The target is an iron-sulfur cluster biosynthesis family protein from Paenibacillus, or possibly one domain of it: MDLQFTEPALQAIMNRGVDEHAVIKLAYDTEGCGCAVNGVPALWIMTEEDLSSSDELISSNAPCPIFIHRQHAVFYEDYLTLDLTADKSFRLYGRGQTYSNHVRCEDKRLR

The starting design is a 64-residue minibinder: NHLLRKILKIHEEAFQIIEKMYYYYWDKAEKGVEGAEEIVEILKKLLKTEMKIIRILRKILANQ

The site combines a helical stretch of the target, Arg70 to Phe75, with loops that include Cys35 to Asn38 and Gly96 to Tyr99. The binder's first helix lies against the Cys35 loop and the helical stretch, while its second reaches Val74, Val37, Asn38 and the Gln97 loop. Every structure and outcome here is a computed estimate, and none has been measured. Each mutant carries one or more swaps in the binder and is compared with the working design, the best one so far.

## Mutant 1: position 55

The swap p.Arg55Gln shortens a side chain on the second helix and removes its charge. Arg55 hydrogen-bonds to the target's Gln97 and rests against Gln97 and Tyr99. The mutant is a poorer predicted binder. Its placement on the target is too uncertain to assign contacts, but glutamine may offer this loop too little reach and surface.

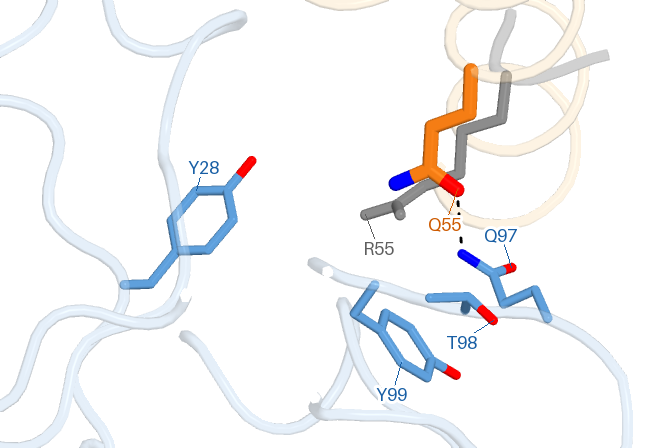
The swap p.Arg55Gln near the target's Gln97, Thr98 and Tyr99, with the old side chain gray, the new one orange and target residues blue. The close-ups each come from a single predicted structure, whose polar contacts are dashed; only those that persist from model to model count as bonds in the text.

## Mutant 2: position 44

In p.Lys44Phe, an aromatic ring replaces a second-helix lysine that leans on the target's Val74. Predicted binding is much weaker, and no reliable binding mode emerges. Lysine can lay its flexible carbon chain against a valine while keeping its charge in water, an arrangement that a rigid ring perhaps cannot match.

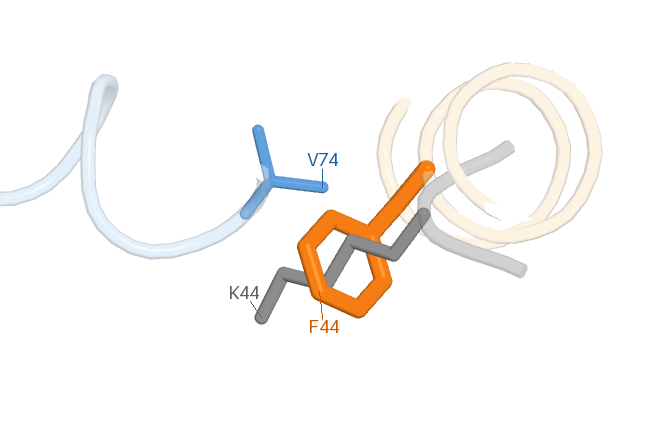
The swap p.Lys44Phe beside the target's Val74.

## Mutant 3: position 47

One turn along, the binder's Leu47 also touches Val74, and p.Leu47Phe enlarges it while keeping it hydrophobic. The modelled interface deteriorates sharply. With no dependable model of the complex, crowding between the ring and its neighbours is only a guess at the cause.

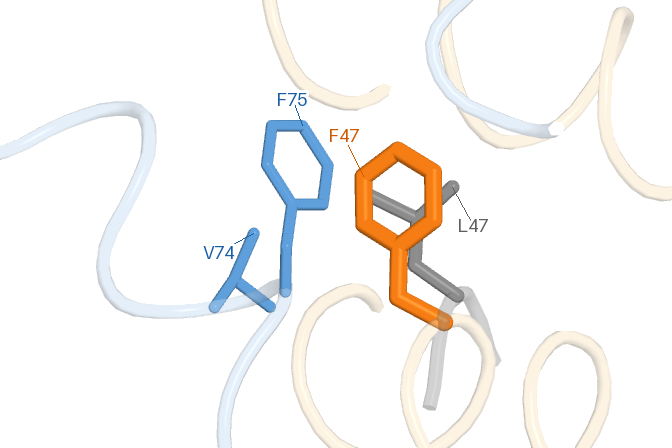
The swap p.Leu47Phe with the target's Val74 and Phe75.

## Mutant 4: position 58

The swap p.Arg58Tyr alters a second-helix residue that hydrogen-bonds to the target's Asn38. Predicted binding is reduced, and the binder's position becomes uncertain. Tyrosine can form hydrogen bonds too, but its stiff ring may be less able to bring a polar group to the right spot.

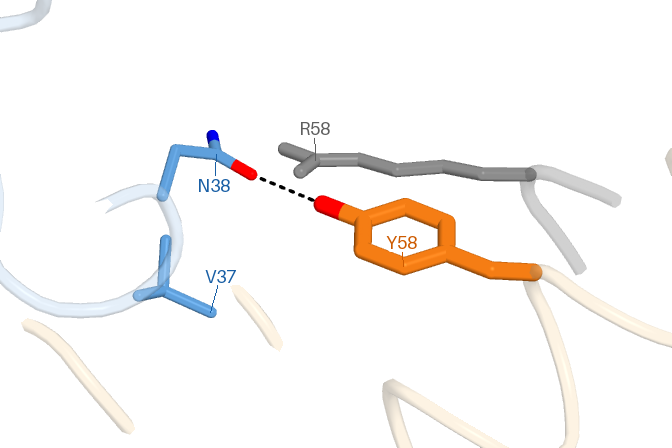
The swap p.Arg58Tyr near the target's Val37 and Asn38.

## Mutant 5: positions 47 and 48

Next comes p.Leu47Phe + p.Lys48Ile. Both original residues contact the target's Val74, and Lys48 also hydrogen-bonds to the backbone of Val74 and Tyr76. This is a far poorer predicted binder, with no trustworthy placement. Isoleucine cannot make lysine's side-chain hydrogen bonds, but Phe47 already causes a large setback alone, so the effect of Ile48 cannot be read. The starting sequence remains the working design.

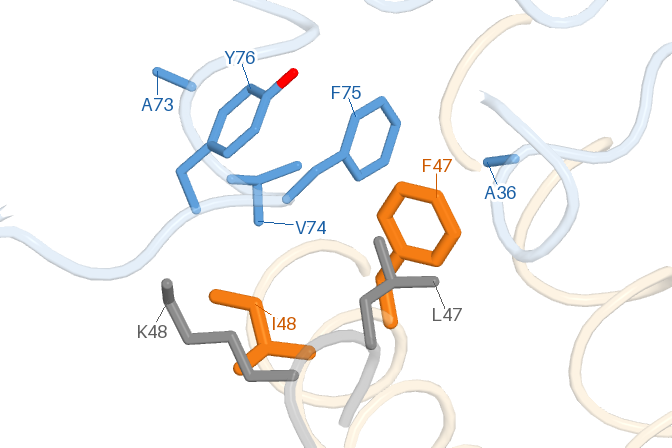
The swaps p.Leu47Phe + p.Lys48Ile near the target's Val74, Phe75 and Tyr76.

## Mutant 6: positions 19 and 47

The pair p.Glu19Val + p.Leu47Ile changes both helices. Glu19, on the first, lies against the target's Cys35 and Ala36 and hydrogen-bonds to the Ala36 backbone, while Leu47 touches Val74. The modelled interface improves, and this mutant becomes the working design.

Val19 now meets the target's Phe75, and Ile47 touches both Val74 and Phe75. The binder's Met51 moves from Val37 to Phe75, while its Phe15 loses Ala36. Gathering nonpolar side chains around the Phe75 ring plausibly outweighs the lost hydrogen bond, although neither swap can be credited separately.

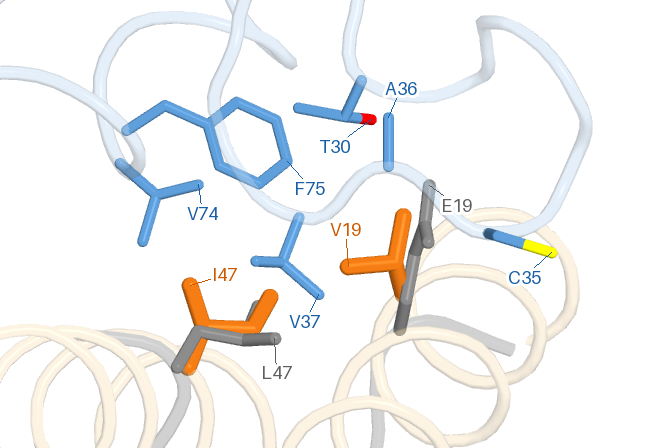
The swaps p.Glu19Val + p.Leu47Ile with the target's Cys35, Ala36, Val74 and Phe75.

## Mutant 7: position 16

On the first helix, Gln16 only grazes the target's Gly34, Cys35 and Val37. The swap p.Gln16Glu keeps its shape but adds a negative charge. Predicted binding is much stronger, and the swap is carried forward.

Glu16 settles against Cys35, Ala36 and Val37 and hydrogen-bonds to the backbone of the latter two. The binder's Phe15 and Val19 also gain contact with Ala36. A carboxylate is a good acceptor for the exposed backbone NH groups of a loop, so Glu16 probably anchors this one, taking over a role that Glu19 once played.

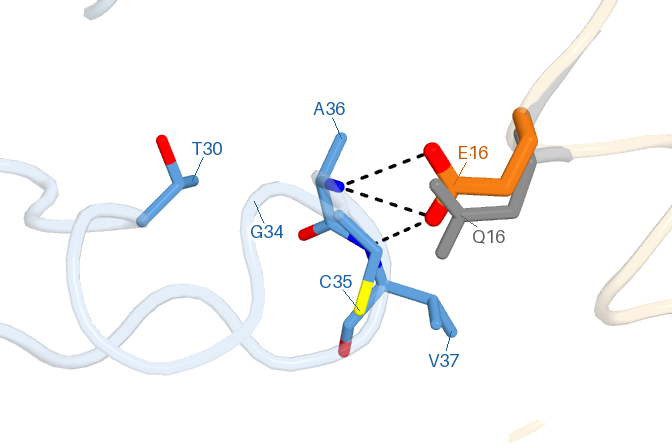
The swap p.Gln16Glu at the target loop containing Gly34, Cys35, Ala36 and Val37.

## Mutant 8: position 54

The swap p.Ile54Leu moves the branch point of a second-helix side chain that rests on the target's Val37. Predicted binding is essentially unchanged, and the working design keeps Ile54.

Leu54 has no consistent partner on the target. The binder's Phe15 trades Ala36 and Val37 for Asn38, and Glu16 loses its hydrogen bond to Ala36, but Val19 and Lys20 pick up Val37. These losses and gains seem to cancel.

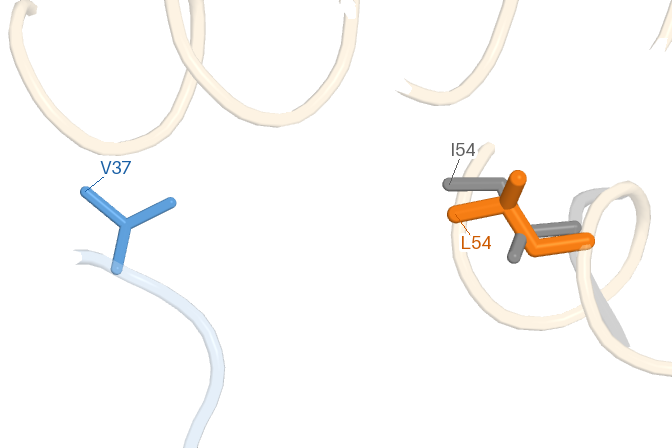
The swap p.Ile54Leu beside the target's Val37.

## Mutant 9: position 23

Tyr23, on the first helix, lies against the target's Gln71, and p.Tyr23Asn replaces its ring with a small amide. The result is a poorer predicted binder, so Tyr23 stays.

Asn23 and the binder's Trp26 both form hydrogen bonds to Gln71, and Arg55 gains one to the target's Gly96 backbone. However, Ile54 loses Val37 and Arg58 loses Asn38. Exposed hydrogen bonds compete with water, and these may not repay the lost packing.

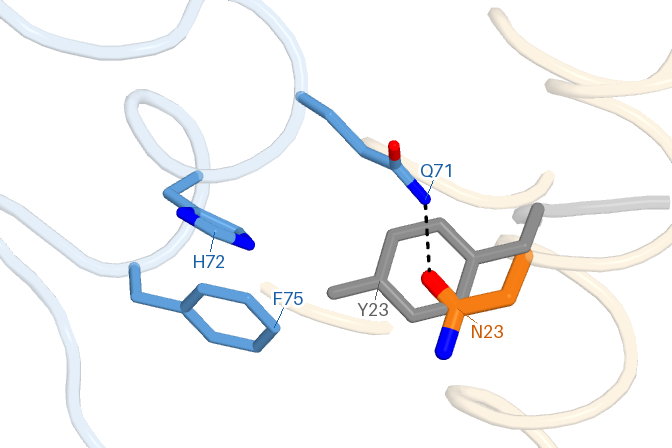
The swap p.Tyr23Asn near the target's Gln71, His72 and Phe75.

## Mutant 10: position 55

In the working design, Arg55 now simply rests against the target's Gln97. The swap p.Arg55Tyr puts an aromatic ring there. Predicted binding is improved, and Tyr55 joins the working design.

The tyrosine keeps the Gln97 contact and adds a hydrogen bond to the backbone of the target's Thr98. It likely suits this loop by combining a broad packing surface with a polar tip, whereas the smaller glutamine tried earlier has less surface and reach.

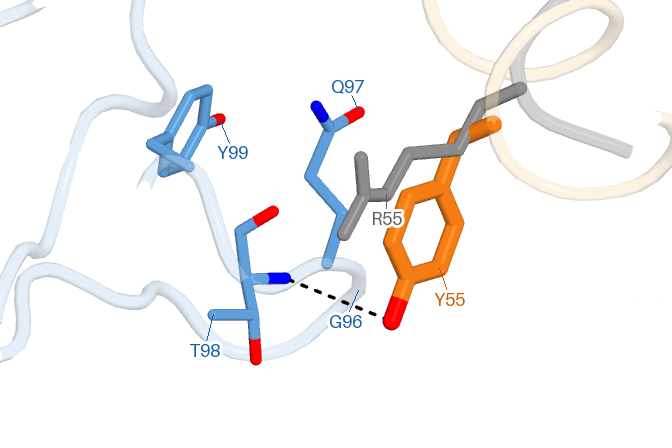
The swap p.Arg55Tyr with the target's Gly96, Gln97, Thr98 and Tyr99.

## Mutant 11: position 54

With p.Ile54Trp, a bulky indole replaces the isoleucine that touches the target's Val37. The modelled interface deteriorates, and the swap is dropped.

Trp54 contacts Asn38 instead, while the binder's Phe15 and Glu16 both lose Ala36, including the Glu16 hydrogen bond. The ring may displace the loop. Leucine also disturbed this region, but was perhaps small enough to allow the compensating contacts that are absent here.

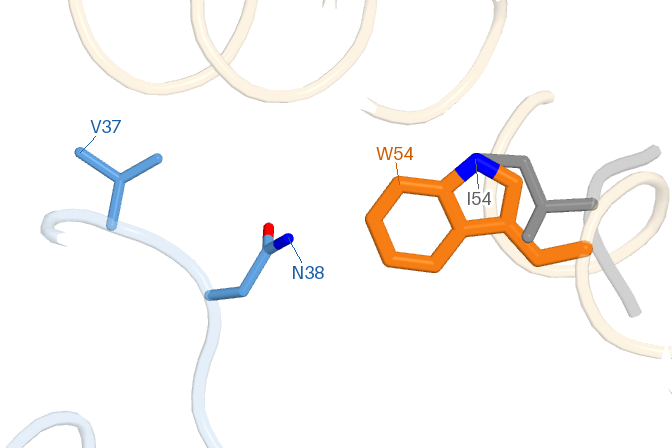
The swap p.Ile54Trp beside the target's Val37 and Asn38.

## Mutant 12: position 55

The swap p.Tyr55Thr retains a hydroxyl but removes the ring of Tyr55, which lies on the target's Gln97 and hydrogen-bonds to the Thr98 backbone. Predicted binding is much weaker, so tyrosine is kept.

Thr55 hydrogen-bonds to Gln97 but loses both the packing and the link to Thr98. Together with the glutamine result, this suggests that the position needs size and reach as well as a polar group.

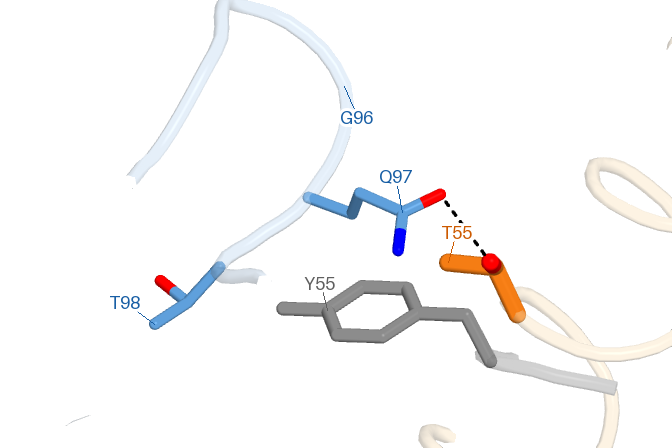
The swap p.Tyr55Thr near the target's Gly96, Gln97 and Thr98.

## Mutant 13: positions 19 and 23

The pair p.Val19Leu + p.Tyr23Leu changes successive turns of the first helix, where Val19 touches the target's Ala36 and Phe75, and Tyr23 touches Gln71. This mutant is a much poorer predicted binder and is set aside.

Leu19 keeps Phe75 but loses Ala36, and Leu23 still meets Gln71. The binder's Tyr22 loses its hydrogen bond to the Gln71 backbone. The helix may sit differently, but the two swaps' effects cannot be separated.

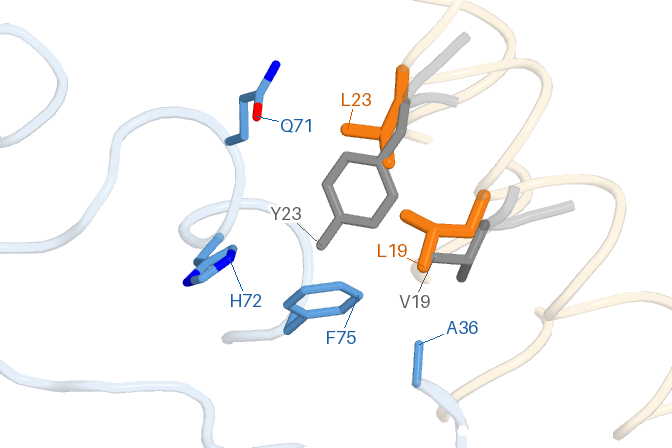
The swaps p.Val19Leu + p.Tyr23Leu with the target's Ala36, Gln71 and Phe75.

## Mutant 14: position 48

The swap p.Lys48Met keeps a long, flexible chain but removes the amino group. Lys48 touches the target's Val74 and hydrogen-bonds to the backbone of Val74 and Tyr76. Predicted binding is reduced, and lysine is retained.

Met48 merely brushes Val74 and makes neither bond. Backbone carbonyls at the end of a helix are natural partners for a positively charged donor, which probably explains why methionine is an inadequate substitute.

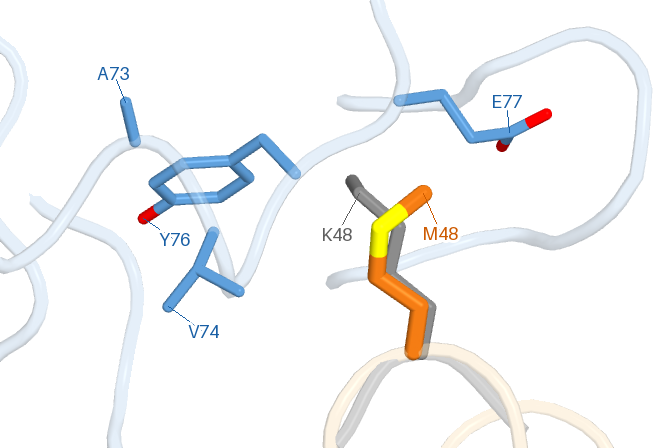
The swap p.Lys48Met near the target's Ala73, Val74, Tyr76 and Glu77.

## Mutant 15: position 22

Tyr22, on the first helix, lies against the target's Gln71 and Val74 and hydrogen-bonds to the Gln71 backbone. The swap p.Tyr22His gives it a smaller ring. The modelled interface deteriorates markedly, and the working design stands.

His22 touches only Val74, while the binder's Lys48 loses its packing against that residue. Histidine is probably too short to reach the backbone as tyrosine's hydroxyl does.

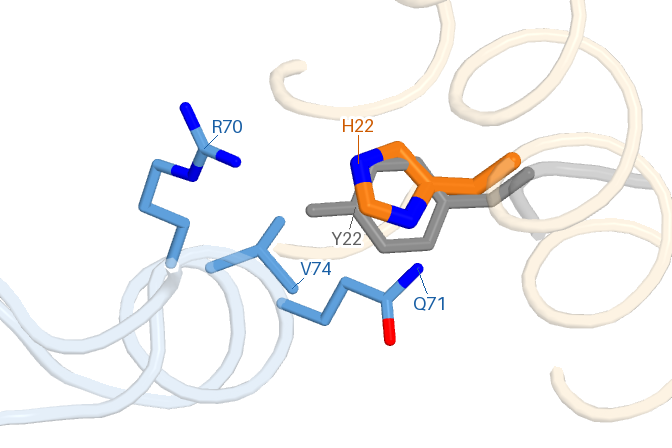
The swap p.Tyr22His with the target's Arg70, Gln71 and Val74.

## Mutant 16: position 30

The swap p.Glu30Arg reverses the charge of a first-helix residue that forms a salt bridge with the target's Arg70. Predicted binding is weaker, so Glu30 remains. Arg30 finds no lasting contact, presumably because an attraction has given way to repulsion between like charges.

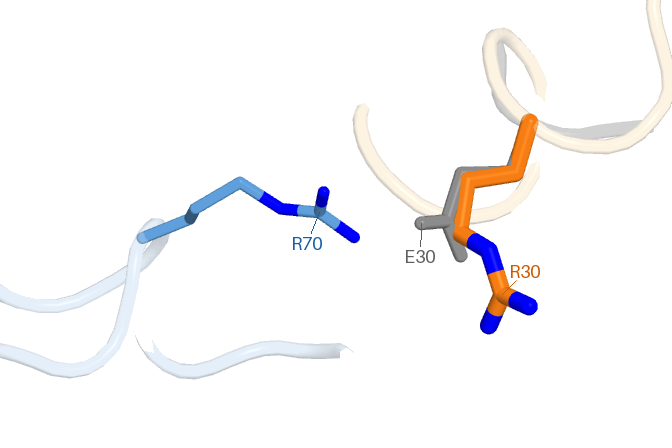
The swap p.Glu30Arg near the target's Arg70.

## The resulting design

The best design overall is mutant 10, which carries p.Gln16Glu + p.Glu19Val + p.Leu47Ile + p.Arg55Tyr: NHLLRKILKIHEEAFEIIVKMYYYYWDKAEKGVEGAEEIVEILKKLIKTEMKIIYILRKILANQ

It is a far better predicted binder than the starting design, and its interface is modelled with confidence.

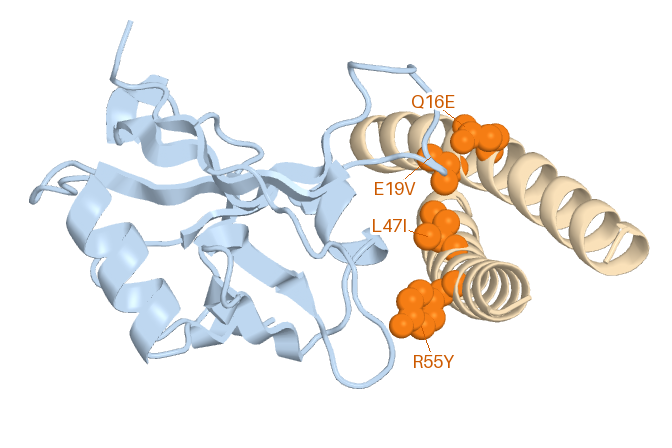
The whole final complex, with the target pale blue, the binder pale orange and the side chains that differ from the start shown as orange spheres.

## What the target wants

At the target's Cys35 to Val37 loop, the predictions favor a backbone-binding glutamate at binder position 16, alongside packing from Phe15 and a medium-sized aliphatic residue at 54. Around the target's Val74 and Phe75, they favor a nonpolar cluster of Phe15, Val19, Ile47 and Met51, with Val19 and Ile47 supported only as a pair. Flexible Lys44 flanks this cluster, and Lys48 donates hydrogen bonds to the target backbone.

At the target's Arg70 and Gln71, the favored binder has tyrosines at 22 and 23, packing from the untested Trp26, and a negative charge at 30. At the Gln97 loop, it has a tyrosine at 55, long enough to reach the Thr98 backbone.

The predictions disfavor bulky rings at 44, 47 and 54, smaller side chains at 22, 23 and 55, loss of the amino group at 48, and a positive charge at 30. They also prefer arginine to tyrosine at 58, although its bond to Asn38 is not among the final contacts.